# Substitutions in a minibinder against an anti-sigma factor

The target was an anti-sigma factor from unclassified Gammaproteobacteria.

Target sequence: MADKRKKIKERRGQTSKLIDHMLVERHQLLALLLQTSSIKAEKPSDTDLDLLNEFCQVLVDYIAAGHFGLYERIVKKKERRKSVAGTAVQVYPEIDETTQIALSFNEKYDPDNAATDLSQLHEDLSGLGVALTTRIEMEDQLIQQLFDASASVRA

Starting binder sequence: NKEEIEEKIEEWQREFNRLGSRFLELYQEFKQSDGDPELMEEIRELIREASKLFFALIKAIAEAEQ

This is the structural model for those sequences.
């Protein structure tokens, strides 16, 4: 049953698959961010609240995909982790700040906590949008380093 | 001192893997519960723990190079 496509997929390994998944979630998250930015905060419809809830769930999933997909891969392979770890130390303080912003947003707009008060929603989405842009730039640096380190086959 | 750092790296790597497994369990439970906010709070706390652990890991790895 195995064919060239299966063998190529296996040789690329789980790192490429996890990064591809994260990038798909990134596109979903950014699309939902734009849609959520159109919510009428003063009089939200049921559809608007469903949209905000979906955005909050995808946000957490994206943040977790970073930690348990991308970042886990950075530290897993001893031979390659040393060059990638240097870049990670440089960028992770900013990534961590964006994690805190995203989790605070998710907590604030959790349906059971205070989702009925959307008076600050657009301001919070604007701040989150800036944070996500910063995170994406830092993540892309890590992704590039991870692929460069994987291409090296020296002992 | 470097031997102590390597032991910490191994310990923290095991803990990080455990956090990842726990996240998958919690997120599956959260989806099955139709969005239980207590499960989302556990997920938020777990991500915060993972963030602290990862930063400690990369700092320890960088220190082991010196």
């Amino acid at each position: 049953m195995a064919d060239k496509r299966k063998k190529i997929k296996e040789r690329r390994g789980q790192t490429s698959k996890l990064i591809d998944h994260m990038l798909v979630e990134r596109h979903q998250l950014l699309a939902l961010l734009l849609q959520t930015s159109s919510i009428k905060a003063e009089k939200p419809s049921d559809t608007d609240l469903d949209l905000l809830n979906e955005f909050c769930q995808v946000l957490v999933d994206y943040i977790a995909a970073g930690h348990f997909g991308l970042y886990e891969r950075i530290v897993k392979k001893k031979e390659r982790r040393k060059s990638v770890a240097g870049t990670a130390v440089q960028v992770y303080p900013e990534i961590d700040e964006t994690t805190q912003i995203a989790l605070s947003f998710n907590e604030k707009y959790d349906p059971d906590n205070a989702a009925t008060d959307l008076s600050q929603l657009h301001e919070d989405l604007s701040g989150l949008g800036v944070a996500l842009t910063t995170r994406i730039e830092m993540e892309d640096q890590l992704i590039q380093q991870l692929f460069d380190a994987s291409a090296s086959v020296r002992a | 001192n470097k031997e102590e750092i390597e032991e910490k790296i191994e310990e923290w790597q095991r803990e990080f893997n455990r956090l990842g497994s726990r996240f998958l369990e919690l997120y599956q439970e959260f989806k099955q519960s139709d969005g239980d906010p207590e499960l989302m709070e556990e997920i938020r706390e777990l991500i915060r723990e993972a963030s602290k652990l990862f930063f400690a890991l990369i700092k320890a790895i960088a220190e082991a190079e010196q």

All structures and binding outcomes described here were predicted by computation, and none was measured in an experiment.

## 1. G20A and I47L

The first mutant combined G20A with I47L, and its predicted affinity was about the same as that of the starting design. In the binder's first helix, A20 rested against target F68, which glycine had only grazed. In the second helix, L47 kept isoleucine's contact with target L103 and also reached A64 and F68. The added nonpolar contact brought no net benefit, so the starting design remained the baseline.

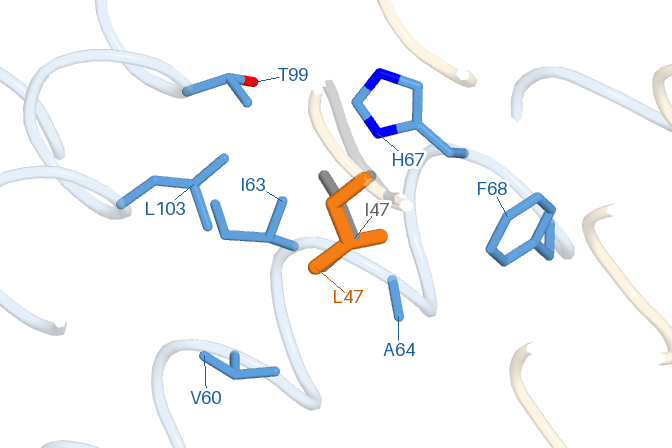
Binder substitution I47L, with the old side chain in gray, the new one in orange and target residues, including A64, F68 and L103, in blue. Dashes in these pictures mark polar contacts in a single prediction; the text counts only contacts that most of the models share.

## 2. Y27K and A62V

With Y27K and A62V, predicted affinity rose. Binder Y27 had lain against target D61, whereas K27 hardly met it, although a positive charge near that acidic residue may have been favorable. In the second helix, A62 had only skimmed target V89, and the larger valine settled against target A85. Either change could have supplied the gain, and both entered the baseline.

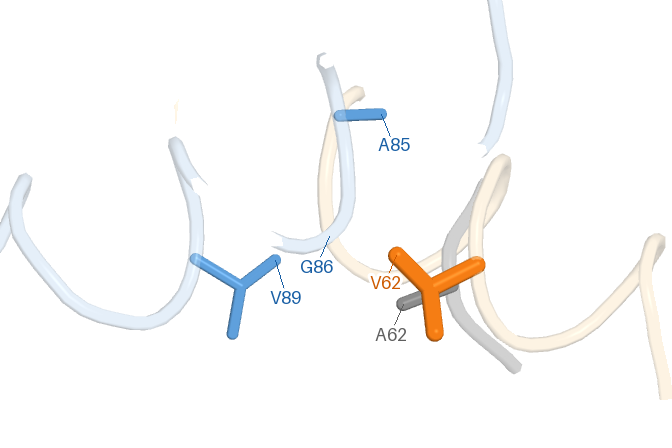
Binder substitution A62V beside target A85, G86 and V89.

## 3. E6D and I61Y

The mutant carrying E6D and I61Y was inferior to the baseline by the score. Binder E6 had formed a salt bridge with target R80, but the shorter aspartate made only faint contact with target K78. Binder I61 had touched target V75, R80 and A85; tyrosine exchanged R80 for R81 and hydrogen-bonded to the V75 backbone. That bond may have been too little to offset the lost charge pair or the ring's bulk. Neither substitution was kept.

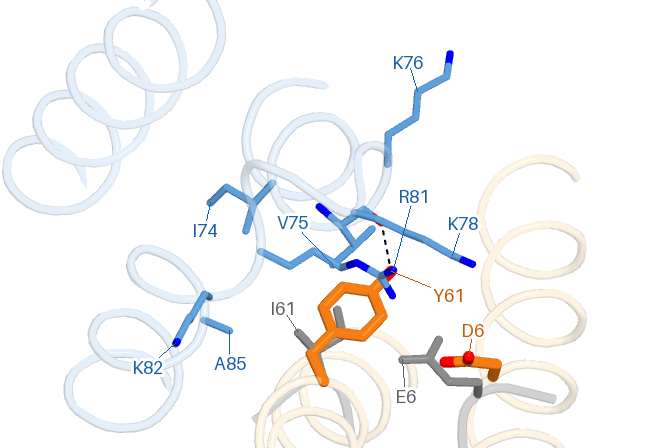
Binder substitutions I61Y and E6D with target V75, K78, R81 and A85.

## 4. I47D and A64W

Together, I47D and A64W were predicted to be severely damaging. In the baseline, binder I47 sat against target A64 and L103, while the binder's own A64 had no lasting partner. The mutant could not be placed reliably on the target, so its contacts were unknown. Burying a carboxylate among nonpolar groups is costly, which made I47D the likelier cause, though the tryptophan could have contributed. The baseline stood.

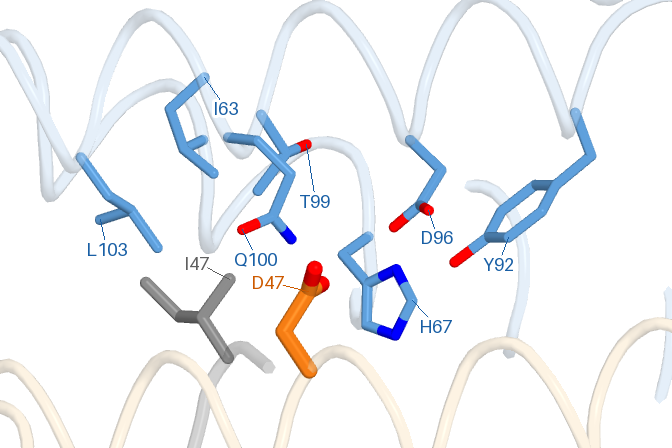
Binder substitution I47D amid target residues including I63, H67, T99 and L103.

## 5. L46P and R48V

Introducing L46P and R48V into the second helix made predicted affinity fall sharply. Proline gave up most of leucine's contact with target F68. Valine lost arginine's salt bridge to target E107 and scarcely reached L103. Proline also lacks the amide hydrogen needed for helical hydrogen bonding, so it may have destabilized the helix. New contacts along the binder's first helix did not rescue the mutant, which was discarded.

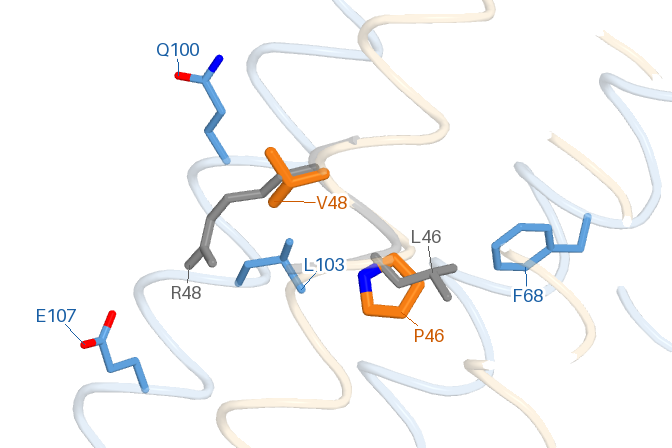
Binder substitutions R48V and L46P with target F68, Q100, L103 and E107.

## 6. F30N and I58Y

The pair F30N and I58Y was expected to hurt binding greatly. Binder F30 had leaned on target Q57, and asparagine found no consistent partner. Binder I58 had fitted against target A88, V89 and Y92. Tyrosine left V89, extended to target Y71, I74 and V75, and hydrogen-bonded to the Y71 backbone. Losing one ring, forcing another into a site suited to isoleucine, or both could explain the decline. The pair was dropped.

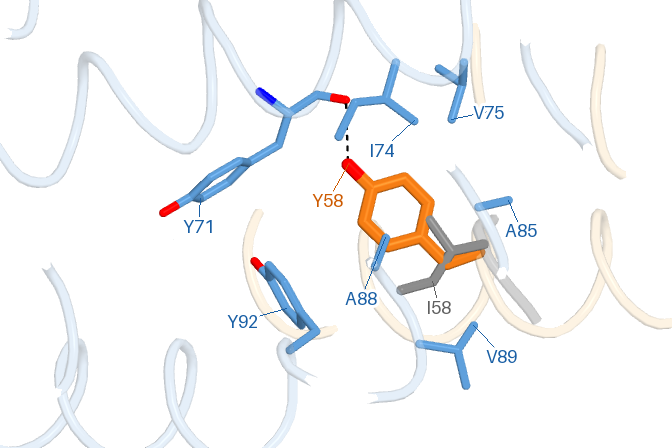
Binder substitution I58Y among target Y71, I74, V75, A88, V89 and Y92.

## 7. L19F, R44H and I61W

Predicted affinity was lower with L19F, R44H and I61W. Binder F19 engaged target F68 less than leucine had. Binder H44 stayed beside target L103 and N106 but lost arginine's hydrogen bond to N106 and salt bridge to D110. Binder W61 added target I74 and R81 to isoleucine's contacts. The lost polar bonds were a plausible cause, although this was also the second unfavorable mutant with an aromatic residue at binder position 61. The baseline was retained.

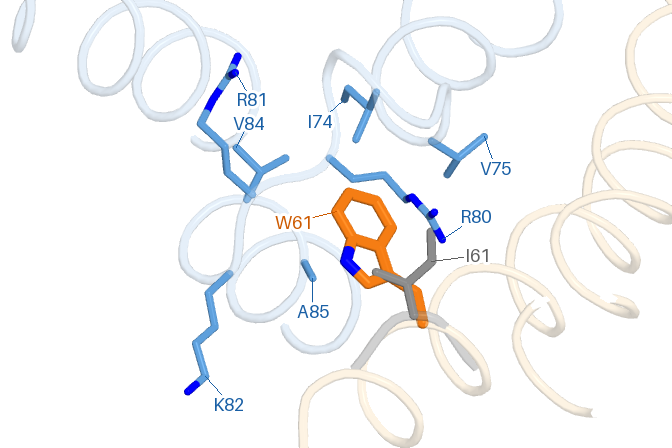
Binder substitution I61W near target I74, V75, R80, R81 and A85.

## 8. L19I, P37Y and I58F

A mutant with L19I, P37Y and I58F was inferior by the score. Binder I19 preserved the contact with target F68, and Y37 spread from proline's partner, target D112, to D110 and N113. Binder F58, like the earlier tyrosine, gave up target V89 and reached I74 and V75. This repetition suggested that a ring fitted poorly there, though neither ring was tested alone. None of the three was adopted.

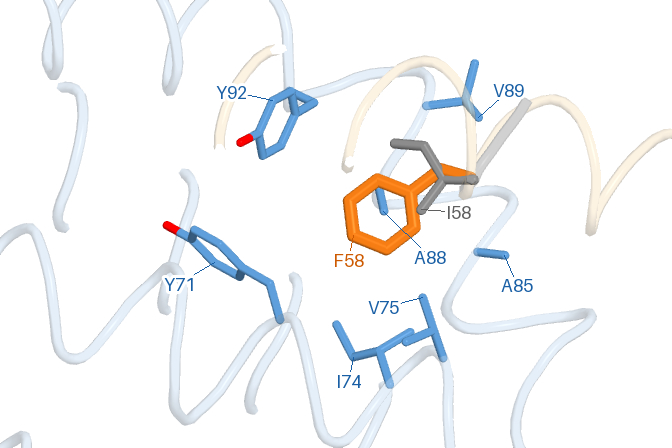
Binder substitution I58F with target I74, V75, A88, V89 and Y92.

## 9. F23W, I47L and F55A

The combination of F23W, I47L and F55A was predicted to be advantageous. Binder W23 kept phenylalanine's contacts with target A64 and F68 and extended to D61. Binder L47 added target V60 and I63 to A64 and L103. The small A55 still met target Y92 but no longer P93.

Tryptophan and leucine may together have covered the largely nonpolar surface around target A64 more fully. Since I47L had made little difference alongside G20A, any benefit from it may have depended on its neighbors. All three substitutions joined the baseline.

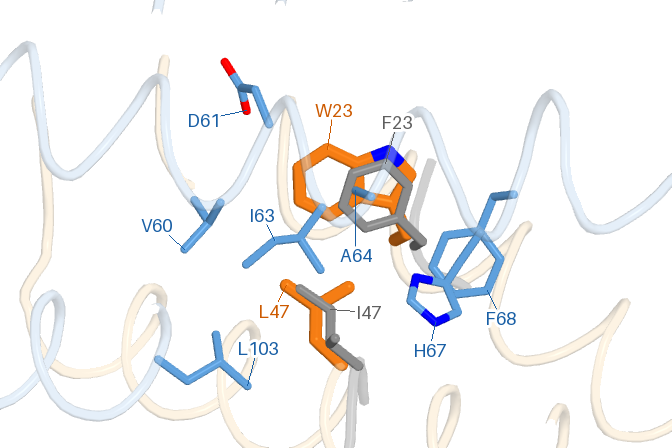
Binder substitutions I47L and F23W around target V60, D61, I63, A64, F68 and L103.

## 10. E65L and Q66N

At the binder's C terminus, E65L and Q66N were expected to help. Binder E65 had touched target K82 and made a backbone hydrogen bond to it. Leucine instead lay against target R81, perhaps using the hydrocarbon portion of the arginine as a nonpolar surface. Neither glutamine nor asparagine at binder position 66 held a steady contact, making E65L the likelier contributor.

Elsewhere, binder I9, Q13 and F16 gained contacts with target R81, K76 and Y71, respectively, while a few others disappeared, including the hydrogen bond from binder S51 to target Y92. This mutant became the baseline.

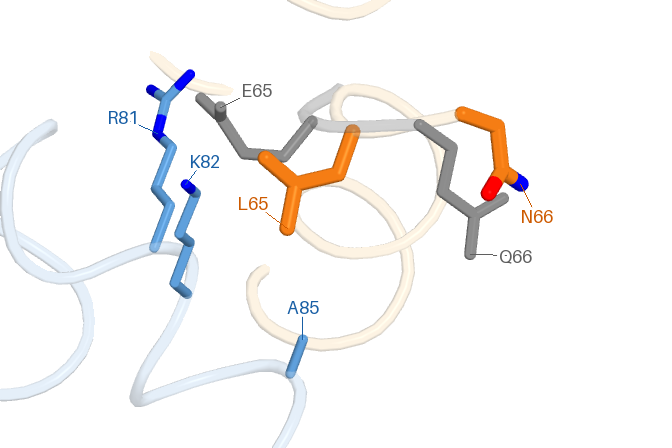
Binder substitutions E65L and Q66N beside target R81, K82 and A85.

## 11. W23F and F54Y

Predicted affinity fell when the reversion W23F was paired with F54Y. The smaller ring at binder position 23 lost target V60 and D61. Binder F54 had nestled among target Y71, V75, Y92 and I95, but Y54 retained only the two tyrosines. Its hydroxyl may have been unwelcome in this hydrophobic pocket. A new salt bridge from binder K27 to target D61 did not make up the difference, and the baseline was unchanged.

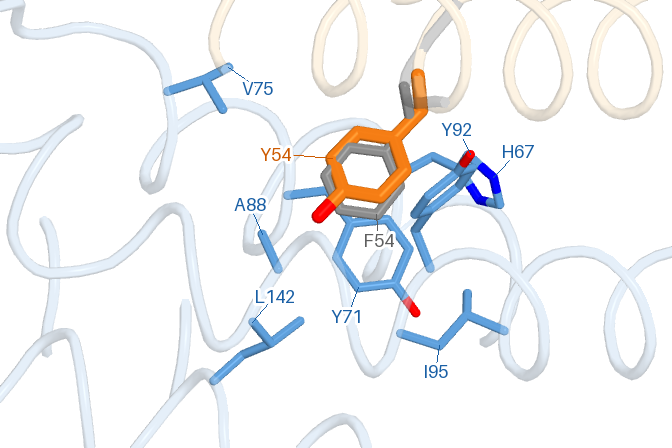
Binder substitution F54Y among target Y71, V75, Y92 and I95.

## 12. Q13Y and W23F

Combining Q13Y with W23F was predicted to be damaging. Binder Q13 had hydrogen-bonded to the backbone of target V75 and K76; tyrosine touched both but bonded to target E72 instead. Binder F23 again failed to reach target V60 and D61. The result was consistent with a preference for tryptophan, although the lost backbone bonds could also have accounted for it. The mutant was set aside.

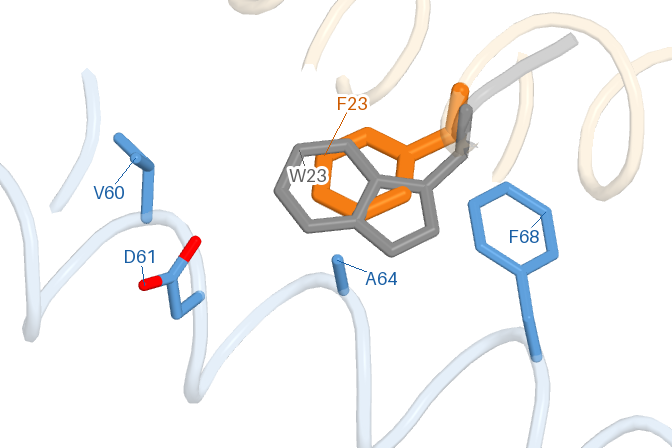
Binder substitution W23F with target V60, D61, A64 and F68.

## 13. I43M, F54Y and I61V

The mutant bearing I43M, F54Y and I61V was far inferior by the score. Binder I43 had just brushed target V60, and methionine made no lasting contact. Binder Y54 again lost target V75 and I95, while the shorter V61 kept target V75 and R81 but lost V84. Looser packing along the second helix may have added up to a large penalty. Nothing was carried forward.

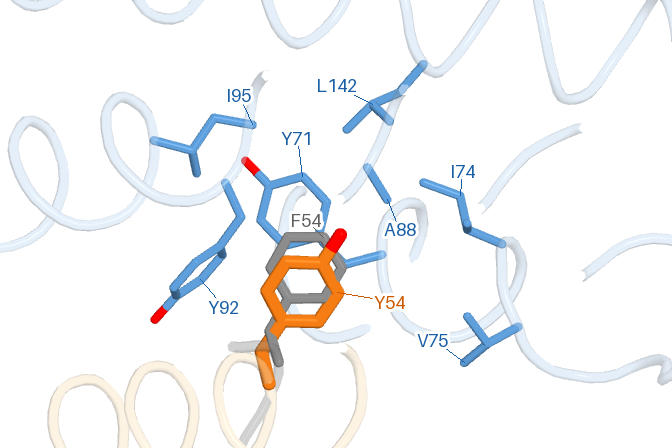
Binder substitution F54Y near target Y71, I74, V75, Y92 and I95.

## 14. E41K and F54Y

With E41K and F54Y, predicted affinity was much lower. Neither glutamate nor lysine at binder position 41 engaged the target steadily. Binder Y54 once more lost target V75 and I95, and binder F16 parted from target Y71 and V75. These changes pointed toward F54Y but did not explain why the fall exceeded that of mutant 11. The charge reversal may have affected the binder itself. The baseline stayed in place.

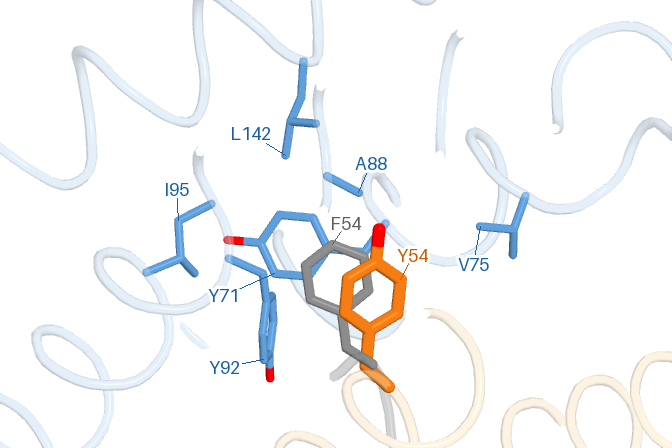
Binder substitution F54Y with target Y71, V75, A88, Y92, I95 and L142.

## 15. I43M and L47I

I43M and the reversion L47I were together expected to hurt considerably. Binder M43 again lacked isoleucine's slight contact with target V60. Binder I47 kept target I63, A64 and L103 but exchanged F68 for H67, and binder Q13 and F16 lost some of their contacts.

These modest shifts did not account for so large an effect, especially as isoleucine had served at position 47 in earlier baselines. Both mutants containing I43M fared very poorly, so methionine may have disturbed the binder's own packing. Both substitutions were rejected.

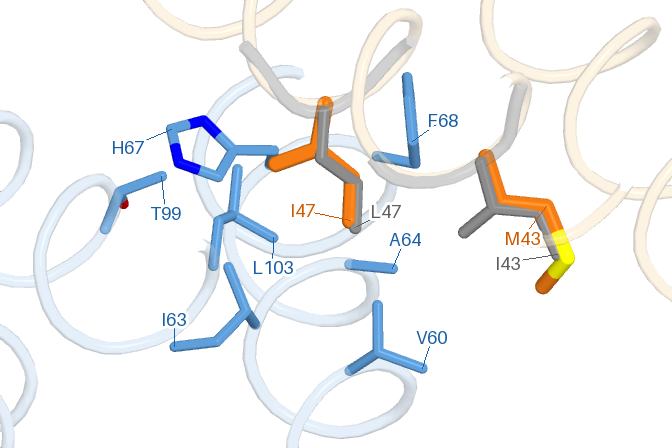
Binder substitutions L47I and I43M near target V60, I63, A64, H67, F68 and L103.

## 16. I9V, L24D and F54Y

Predicted affinity fell with I9V, L24D and F54Y. Binder V9 lost isoleucine's contact with target R81 and only grazed R80, while binder position 24 had no regular target partner before or after. This time binder Y54 kept target V75 and hydrogen-bonded to the Y71 backbone, but it still missed I95. Binder Q13 also lost its bonds to the target backbone. A partner for the hydroxyl may have softened its cost, though the three effects could not be separated. The baseline was kept.

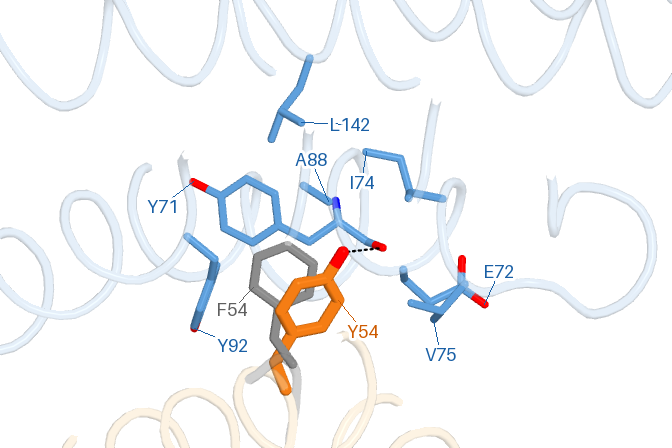
Binder substitution F54Y beside target Y71, E72, V75 and Y92.

## The final design and what the target favored

The best design was mutant 10, which carried F23W, Y27K, I47L, F55A, A62V, E65L and Q66N. It was far superior to the starting design by the score, and its interface was predicted with confidence.

Final binder sequence: NKEEIEEKIEEWQREFNRLGSRWLELKQEFKQSDGDPELMEEIRELLREASKLFAALIKAIVEALN

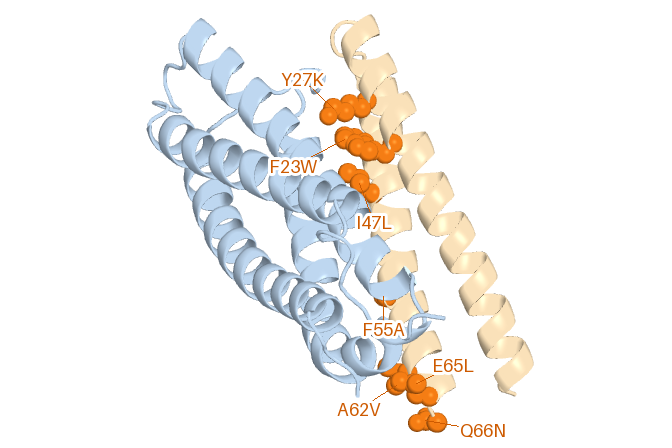
The whole final complex, with the target in pale blue, the binder in pale orange and the side chains that differ from the start as orange spheres.

The predictions favored a long hydrophobic face built from both binder helices, with each side chain sized to its site. Around target A64 and F68, this meant the aromatic binder residues F16 and W23, leucines at 19, 46 and 47, and the small A50. Binder F54 suited the pocket lined by target Y71, V75, Y92 and I95. Farther along, the aliphatic binder residues I58, I61, V62 and L65 covered the surface around target V75, R81, A85 and V89.

Polar side chains complemented this face. Binder Q13 bonded to the backbone of target V75 and K76, and binder S51 to target D96. Binder R44 and R48 paired with target D110 and E107, and binder E6 with target R81.

Because every mutant combined substitutions, preferences at single positions remained inferences. Within that limit, the predictions favored a binder that avoided tyrosine at 54, aromatic rings at 58 and 61, methionine at 43, aspartate at 47 and proline at 46, and that kept the large ring at 23 and the long charged side chains at 6, 44 and 48.